# Mutating a minibinder against D,D-heptose 1,7-bisphosphate phosphatase

Tryptophan offers a binding partner the broadest ring surface of any amino acid. On the target considered here, D,D-heptose 1,7-bisphosphate phosphatase from Verrucomicrobiota, it stands out in a largely helical site that also contains leucines and charged residues.

Target sequence: MKAAVFIDRDGILNTVQVVRGQPVSPRSVAEYQPNLWALPILQRLRNSGLLLIATTNQPGVSQGIMFRRDVEWMHEKLGLALKLDDVFLCPHEEADGCNCRKPQPGLLKEAAHKWQIDLGQSFVVSQKWQDAESARHVGCTSLLLQSPWTGHSHHDFVMPDLAAAASKILQLTASHQLVEA

Starting design, a minibinder of 66 residues: GPNLEGLTPKERKDKIVEIVVEEIAQVLVNFNSPDKRKRFLDAVKRQHGEDIQEKTKKAYARKLAQ

Predicted complex (target, then binder):
């Protein structure tokens, strides 16, 4: 089985606008900008054998304010630009009662089934409490990146940025390999 | 944004590659040191292969000529 790093899309893997102190998802292809600065950081994780998987709640799809095809285009661009292994999307709003919308763990479980991932040896990187709660439900290690919109969460580590989170993950992954050897 | 309707899967991928190459080249323009540019281009080669790295170098050179 493989281990993965699950990374929340908005604010980490792509830019967002901040409106009244809250991050706003890009709504059009024209405004969609992967954080290309992340590429060398993600390379370090990939070189250790970790799968790189983005996860995202995009309720704008079910709300009719974003076309599904535009989100698919964004994710094709993101995966190519940052060399991701996969992107998992929940298109629902809370009232839809789905099992994939964070903090429900459905996106993590779907990815684990598709890629044969050991969630207990895997990591979740986010700026939001919902991702940390999803991680807790399935036994992933959660790393919270500090941001102005981060509230209280049940996370395992707080990191100043993605580079620090990558270093922590590599440290923890090296310890796992030594124990299993 | 780019018009992607009516493209085959290969044409769609080629268009996305062109856009990403241009955006990576713009990141290189923003670096203030040759060492940072080299490290980033090395990452591009390792992650996307030599062909995409060469396209990126050409796009970077073109942007400098502007």
């Amino acid at each position: 089985m493989k281990a993965a790093v699950f990374i929340d899309r908005d604010g980490i893997l792509n830019t967002v606008q901040v409106v009244r102190g809250q991050p706003v998802s890009p709504r059009s292809v024209a405004e969609y900008q992967p954080n290309l600065w992340a590429l060398p950081i993600l390379q370090r994780l990939r070189n250790s054998g970790l799968l790189l998987i983005a996860t995202t709640n995009q309720p704008g799809v079910s709300q009719g304010i974003m076309f599904r095809r535009d989100v698919e285009w964004m994710h094709e661009k993101l995966g190519l630009a940052l060399k991701l292994d996969d992107v998992f999307l929940c298109p629902h709003e809370e009232a839809d009662g789905c099992n994939c919308r964070k903090p429900q763990p459905g996106l993590l479980k779907e990815a684990a089934h598709k890629w044969q991932i050991d969630l207990g040896q895997s990591f979740v990187v986010s700026q939001k409490w919902q991702d940390a709660e999803s991680a807790r439900h399935v036994g992933c290690t959660s790393l919270l990146l500090q941001s102005p919109w981060t509230g209280h969460s049940h996370h395992d580590f707080v990191m100043p940025d993605l580079a620090a989170a990558a270093s922590k993950i590599l440290q923890l992954t090296a310890s796992h390999q030594l124990v299993e050897a | 944004g780019p018009n992607l309707e009516g493209l085959t899967p290969k044409e769609r991928k080629d268009k996305i590659v062109e856009i990403v190459v241009e955006e990576i080249a713009q990141v290189l323009v923003n670096f203030n040191s040759p060492d940072k540019r080299k490290r980033f281009l090395d990452a591009v080669k390792r992650q996307h292969g030599e062909d995409i790295q060469e396209k990126t170098k050409k796009a970077y050179a073109r942007k400098l000529a502007q």

Each trial mutated the current lead, the best design up to that point, and was judged against it. All structures and outcomes were computed predictions, and none was measured in an experiment.

## Trial 1: F40Q

F40Q, in the binder's second helix, ranked lower than the starting design. It replaced an aromatic ring with a polar amide, but neither design could be placed reliably on the target, so no contact explained the result.

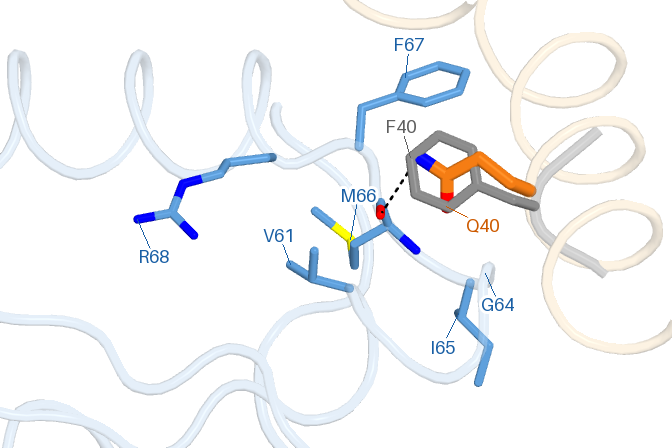
The F40Q site, with the old side chain in gray, the new one in orange, and target residues including I65, M66 and F67 in blue. Here and below, any dashes link polar atoms that lie close in one sampled model; the text goes by what most predictions agree on, which may be fewer bonds.

## Trial 2: H48Y

H48Y, also in helix 2, underperformed in silico. Tyrosine supplied a larger ring than histidine, but the binding mode stayed uncertain, leaving the cause unknown.

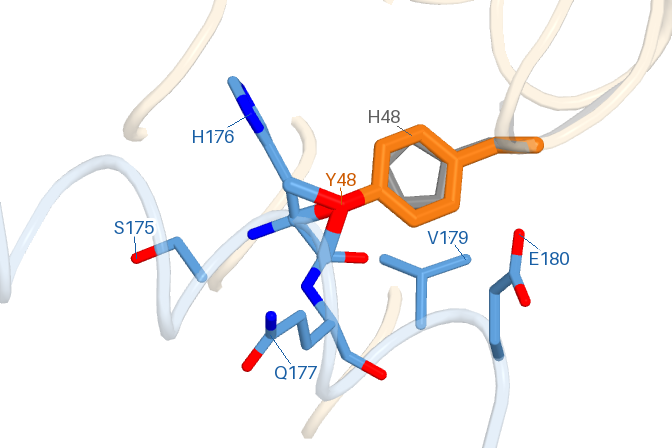
The binder's H48Y mutation, shown with target residues including H176, Q177 and V179.

## Trial 3: R46K

The binder mutation R46K was predicted to be neutral. It preserved a positive charge on helix 2, and the binder lacked a well-defined placement with either side chain. Arginine was retained.

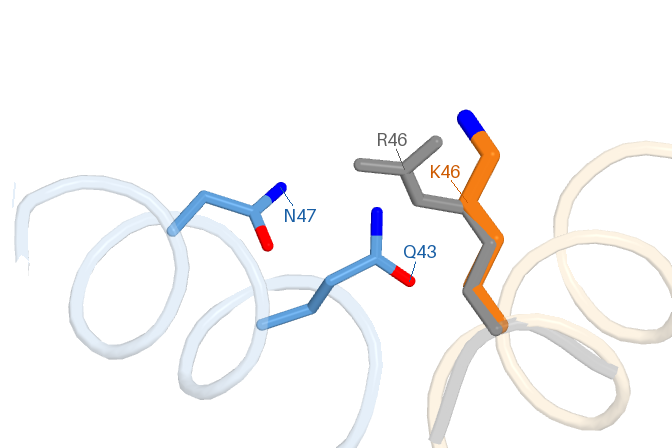
The binder's R46K mutation, shown with target Q43 and N47.

## Trial 4: Q47Y

Q47Y ranked lower, and the starting design remained the current lead. Exchanging an amide for an aromatic ring in helix 2 produced no dependable model of the complex, so there were no contacts to interpret.

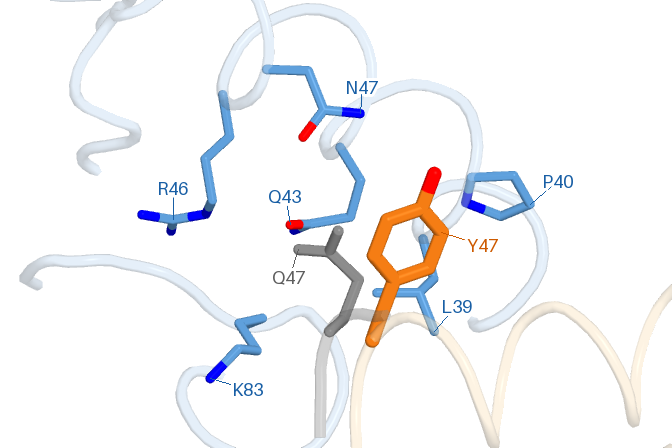
The binder's Q47Y mutation, with target residues including L39, Q43, R46 and K83.

## Trial 5: V17M

With V17M, in helix 1, the modelled interface improved greatly. The binder now adopted a well-defined position, with M17 resting against target L80. Methionine is longer and more flexible than valine and is better suited to a helix, so either reach or helix stability may have contributed. V17M was carried forward.

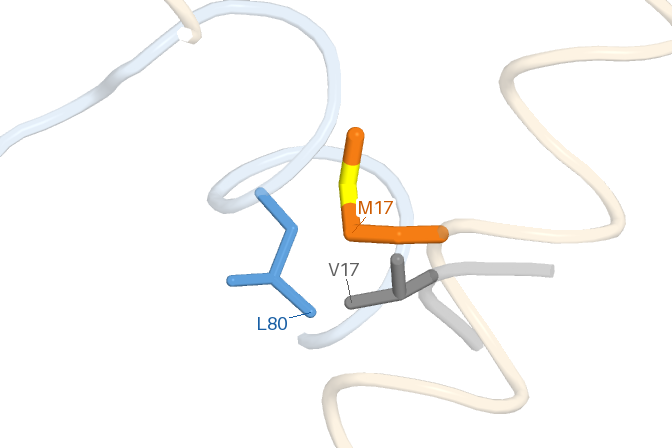
The binder's V17M mutation beside target L80.

## Trial 6: P2L

P2L was predicted to be strongly deleterious. In the current lead, this loop proline near the binder's N terminus lay against target W73, whereas the leucine variant could not be positioned with confidence. Proline rings often stack well on aromatic faces, and they also restrict the backbone. Leucine, although hydrophobic, probably reproduced neither effect.

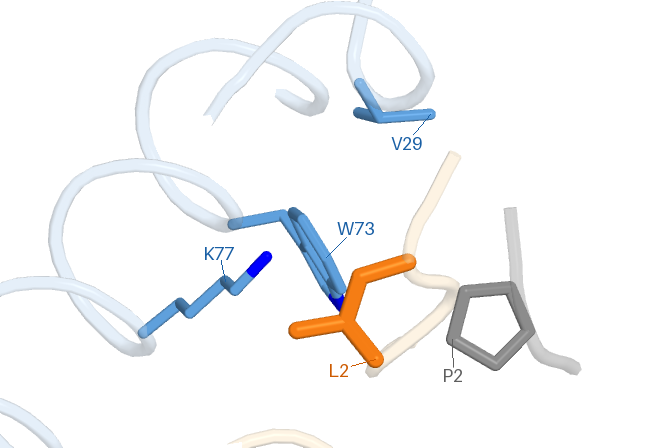
The binder's P2L mutation, overlaid on the earlier complex with target V29, W73 and K77.

## Trial 7: E23Q/F40Y

The double mutant E23Q/F40Y ranked far lower. Binder E23, in helix 1, had formed a salt bridge with target K77 and a hydrogen bond with target Q33. Binder F40, in helix 2, had nestled against target L36, W37 and P40. The variant had no reliable binding mode.

Glutamine removed the charge needed for the salt bridge, while tyrosine added a hydroxyl to a ring in nonpolar surroundings. Either could have been costly, and the trial did not separate them.

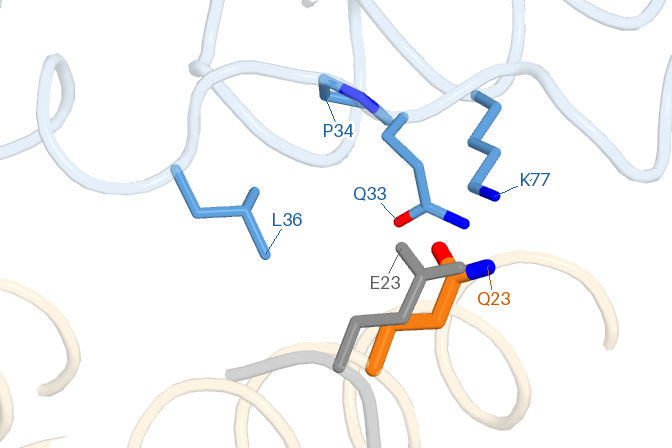
The binder's E23Q mutation, shown with target Q33, P34, L36 and K77.

## Trial 8: I16W

The modelled interface deteriorated sharply with I16W. From helix 1, the isoleucine had fitted against target E76, K77 and L80, but with tryptophan the binder's placement became uncertain. Glutamate and lysine have hydrocarbon stems that can join a leucine in cradling an aliphatic side chain. The indole ring was probably too bulky for that space.

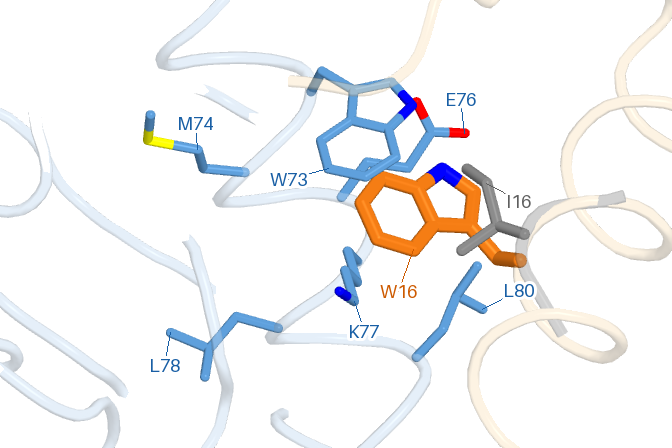
The binder's I16W mutation, overlaid on the earlier complex with target residues including W73, E76, K77 and L80.

## Trial 9: K13E

The K13E variant was expected to be a much weaker binder. K13, in helix 1, had leaned on target L80, and the glutamate variant no longer settled convincingly on the target. Lysine's long methylene chain may have provided nonpolar contact that the shorter glutamate could not. The charge reversal may also have mattered, although K13 had shown no salt bridge to the target.

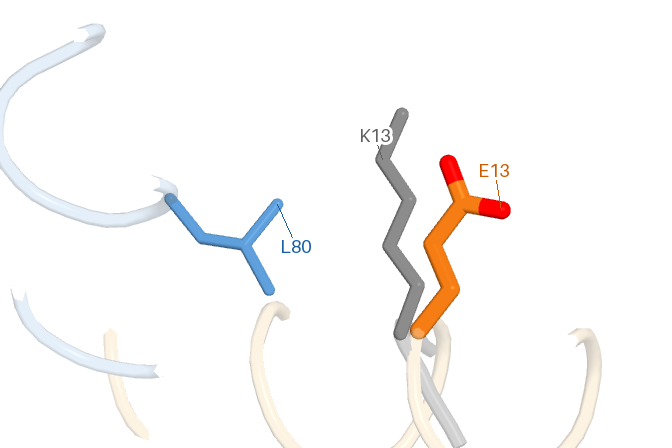
The binder's K13E mutation, overlaid on the earlier complex beside target L80.

## Trial 10: Q47E

Q47E outperformed the current lead in silico by a wide margin. The helix 2 glutamine had packed against target L39 and Q43. Glutamate kept those contacts and added a salt bridge with target R46 and a backbone hydrogen bond with target K83.

Because the two side chains are nearly identical in shape, the mutation probably supplied a complementary charge without disturbing the fit. Tyrosine, tried here in the starting design, had offered neither that shape nor that charge. Q47E joined V17M in the current lead.

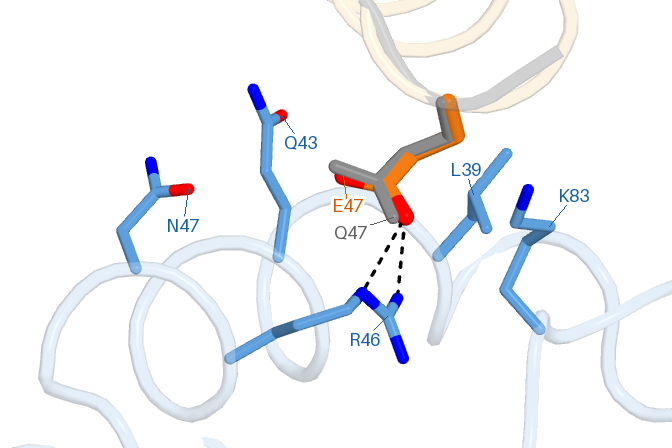
The binder's Q47E mutation among target L39, Q43, R46, N47 and K83.

## Trial 11: I24S

I24S, in helix 1, ranked far lower. Isoleucine had only grazed target L36, yet the serine variant could not be placed reliably. So slight a contact did not account for so large an effect. A small polar residue may have weakened the helix or the binder's own hydrophobic packing.

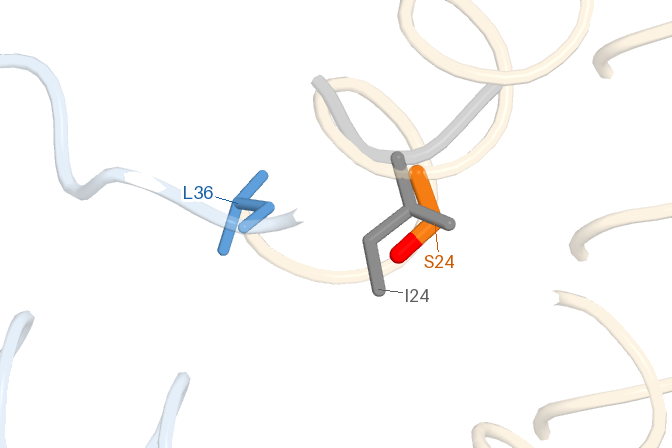
The binder's I24S mutation, overlaid on the earlier complex beside target L36.

## Trial 12: I16L

I16L was predicted to be deleterious. Leucine kept the contact with target E76 but lost those that isoleucine had made with target K77 and L80. The two isomers differ in where they branch, which suggested that this helix 1 position depended on shape as well as hydrophobicity. The same reading fitted the earlier result with tryptophan.

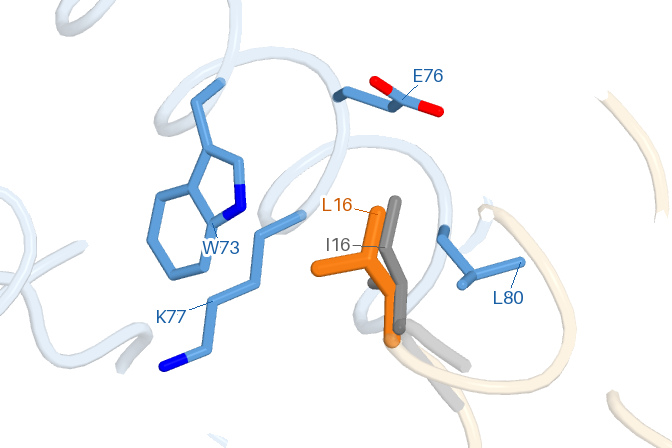
The binder's I16L mutation, shown with target W73, E76, K77 and L80.

## Trial 13: K10E/F31Y

K10E/F31Y left the ranking essentially unchanged. Position 10, in helix 1, made no persistent target contact as either lysine or glutamate. In the binder's loop, F31 had likewise made none, and Y31 only brushed target W37. Both positions appeared peripheral in this design, although opposing effects could have cancelled. Neither mutation was kept.

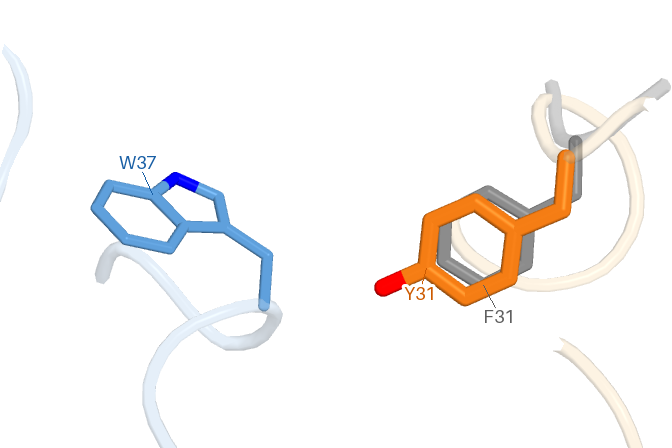
The binder's F31Y mutation beside target W37.

## Trial 14: I24F/R39H

The modelled interface improved with I24F/R39H. Where I24 had scarcely reached target L36, F24 packed against target L36, L39 and A81. In helix 2, binder R39 had lacked a stable target contact, whereas H39 met target P40.

Other contacts shifted as well. Binder E23 gained packing against target K77, binder V27 against target W37, and binder A43 against target L39. Meanwhile, binder R12 stopped packing against target E76, and binder M17 lost its contact with target L80.

A larger hydrophobic residue at position 24 plausibly filled the nonpolar patch better, consistent with the poor result for serine. Neither mutation was tested alone, however, so the gain belonged to the pair. Both were carried forward.

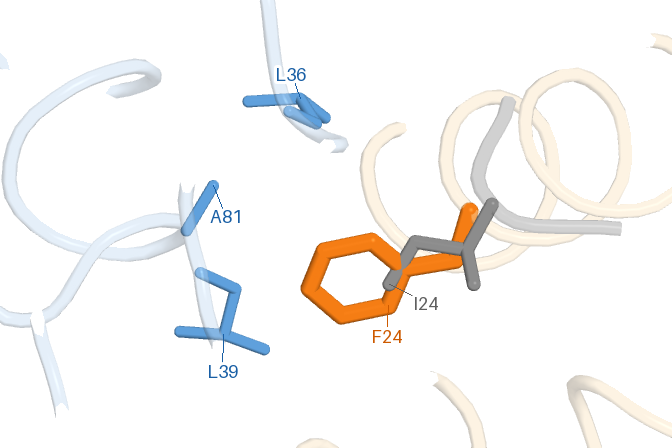
The binder's I24F mutation, shown with target L36, L39 and A81.

## Trial 15: I16Q

I16Q underperformed severely in silico. In the current lead, I16 lay against target W73, E76, K77 and L80. Glutamine held no lasting target contact, and binder E23 also lost its packing against target K77. A polar amide was probably a poor match for this surface of rings and hydrocarbon stems. Together with the tryptophan and leucine variants, it pointed to a need for isoleucine's size, branching and nonpolar character.

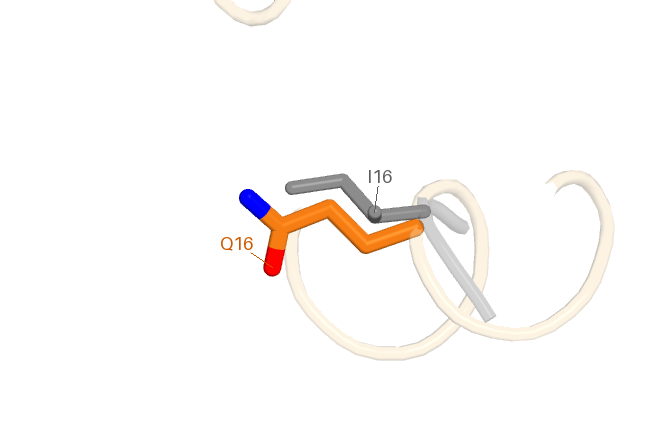
The binder's I16Q mutation, with the old binder overlaid on the new pose and no target residue near enough to draw.

## The final design: V17M/I24F/R39H/Q47E

The best design was the one from trial 14, carrying V17M/I24F/R39H/Q47E. It ranked far higher than the starting design, and its interface was predicted with confidence.

Final sequence: GPNLEGLTPKERKDKIMEIVVEEFAQVLVNFNSPDKRKHFLDAVKREHGEDIQEKTKKAYARKLAQ

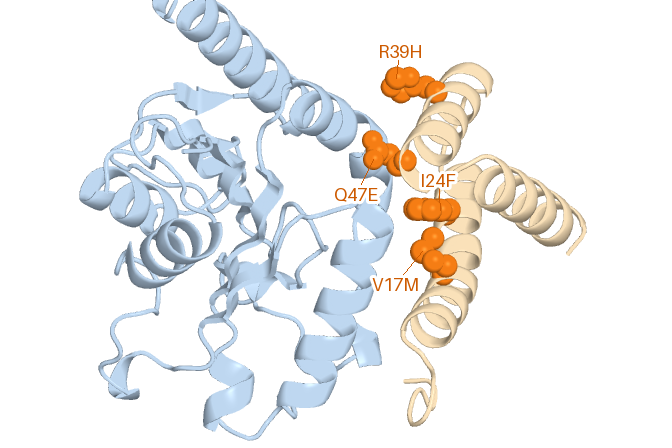
The whole final complex, with the target in pale blue, the binder in pale orange, and side chains that differ from the start as orange spheres.

## What the predictions favored

Along the target helix bearing W73, E76, K77, L80 and A81, the predictions favored closely fitted nonpolar packing centered on isoleucine at binder position 16. Binder P2, L4 and I19 gathered around target W73, while binder K13 met target L80 and binder V20 met target A81. Methionine was preferred to valine at position 17, although its direct contact did not persist in the final model.

Over target L36, W37, L39 and P40, the favored design placed aromatic rings at binder F24 and F40, supported by V27, F31, H39 and A43.

Complementary charges bordered this packing. The clearest preference was for glutamate at binder position 47, opposite target R46. The final model also paired binder E23 with target K77 and binder R12 with target E76, while binder H48 hydrogen-bonded to the backbone of target A81.

The predictions argued against a bulky, polar or differently branched residue at binder position 16, a small polar one at 24, leucine in place of P2, and charge reversal at K13. They also disfavored neutralizing E23 while adding a hydroxyl to F40.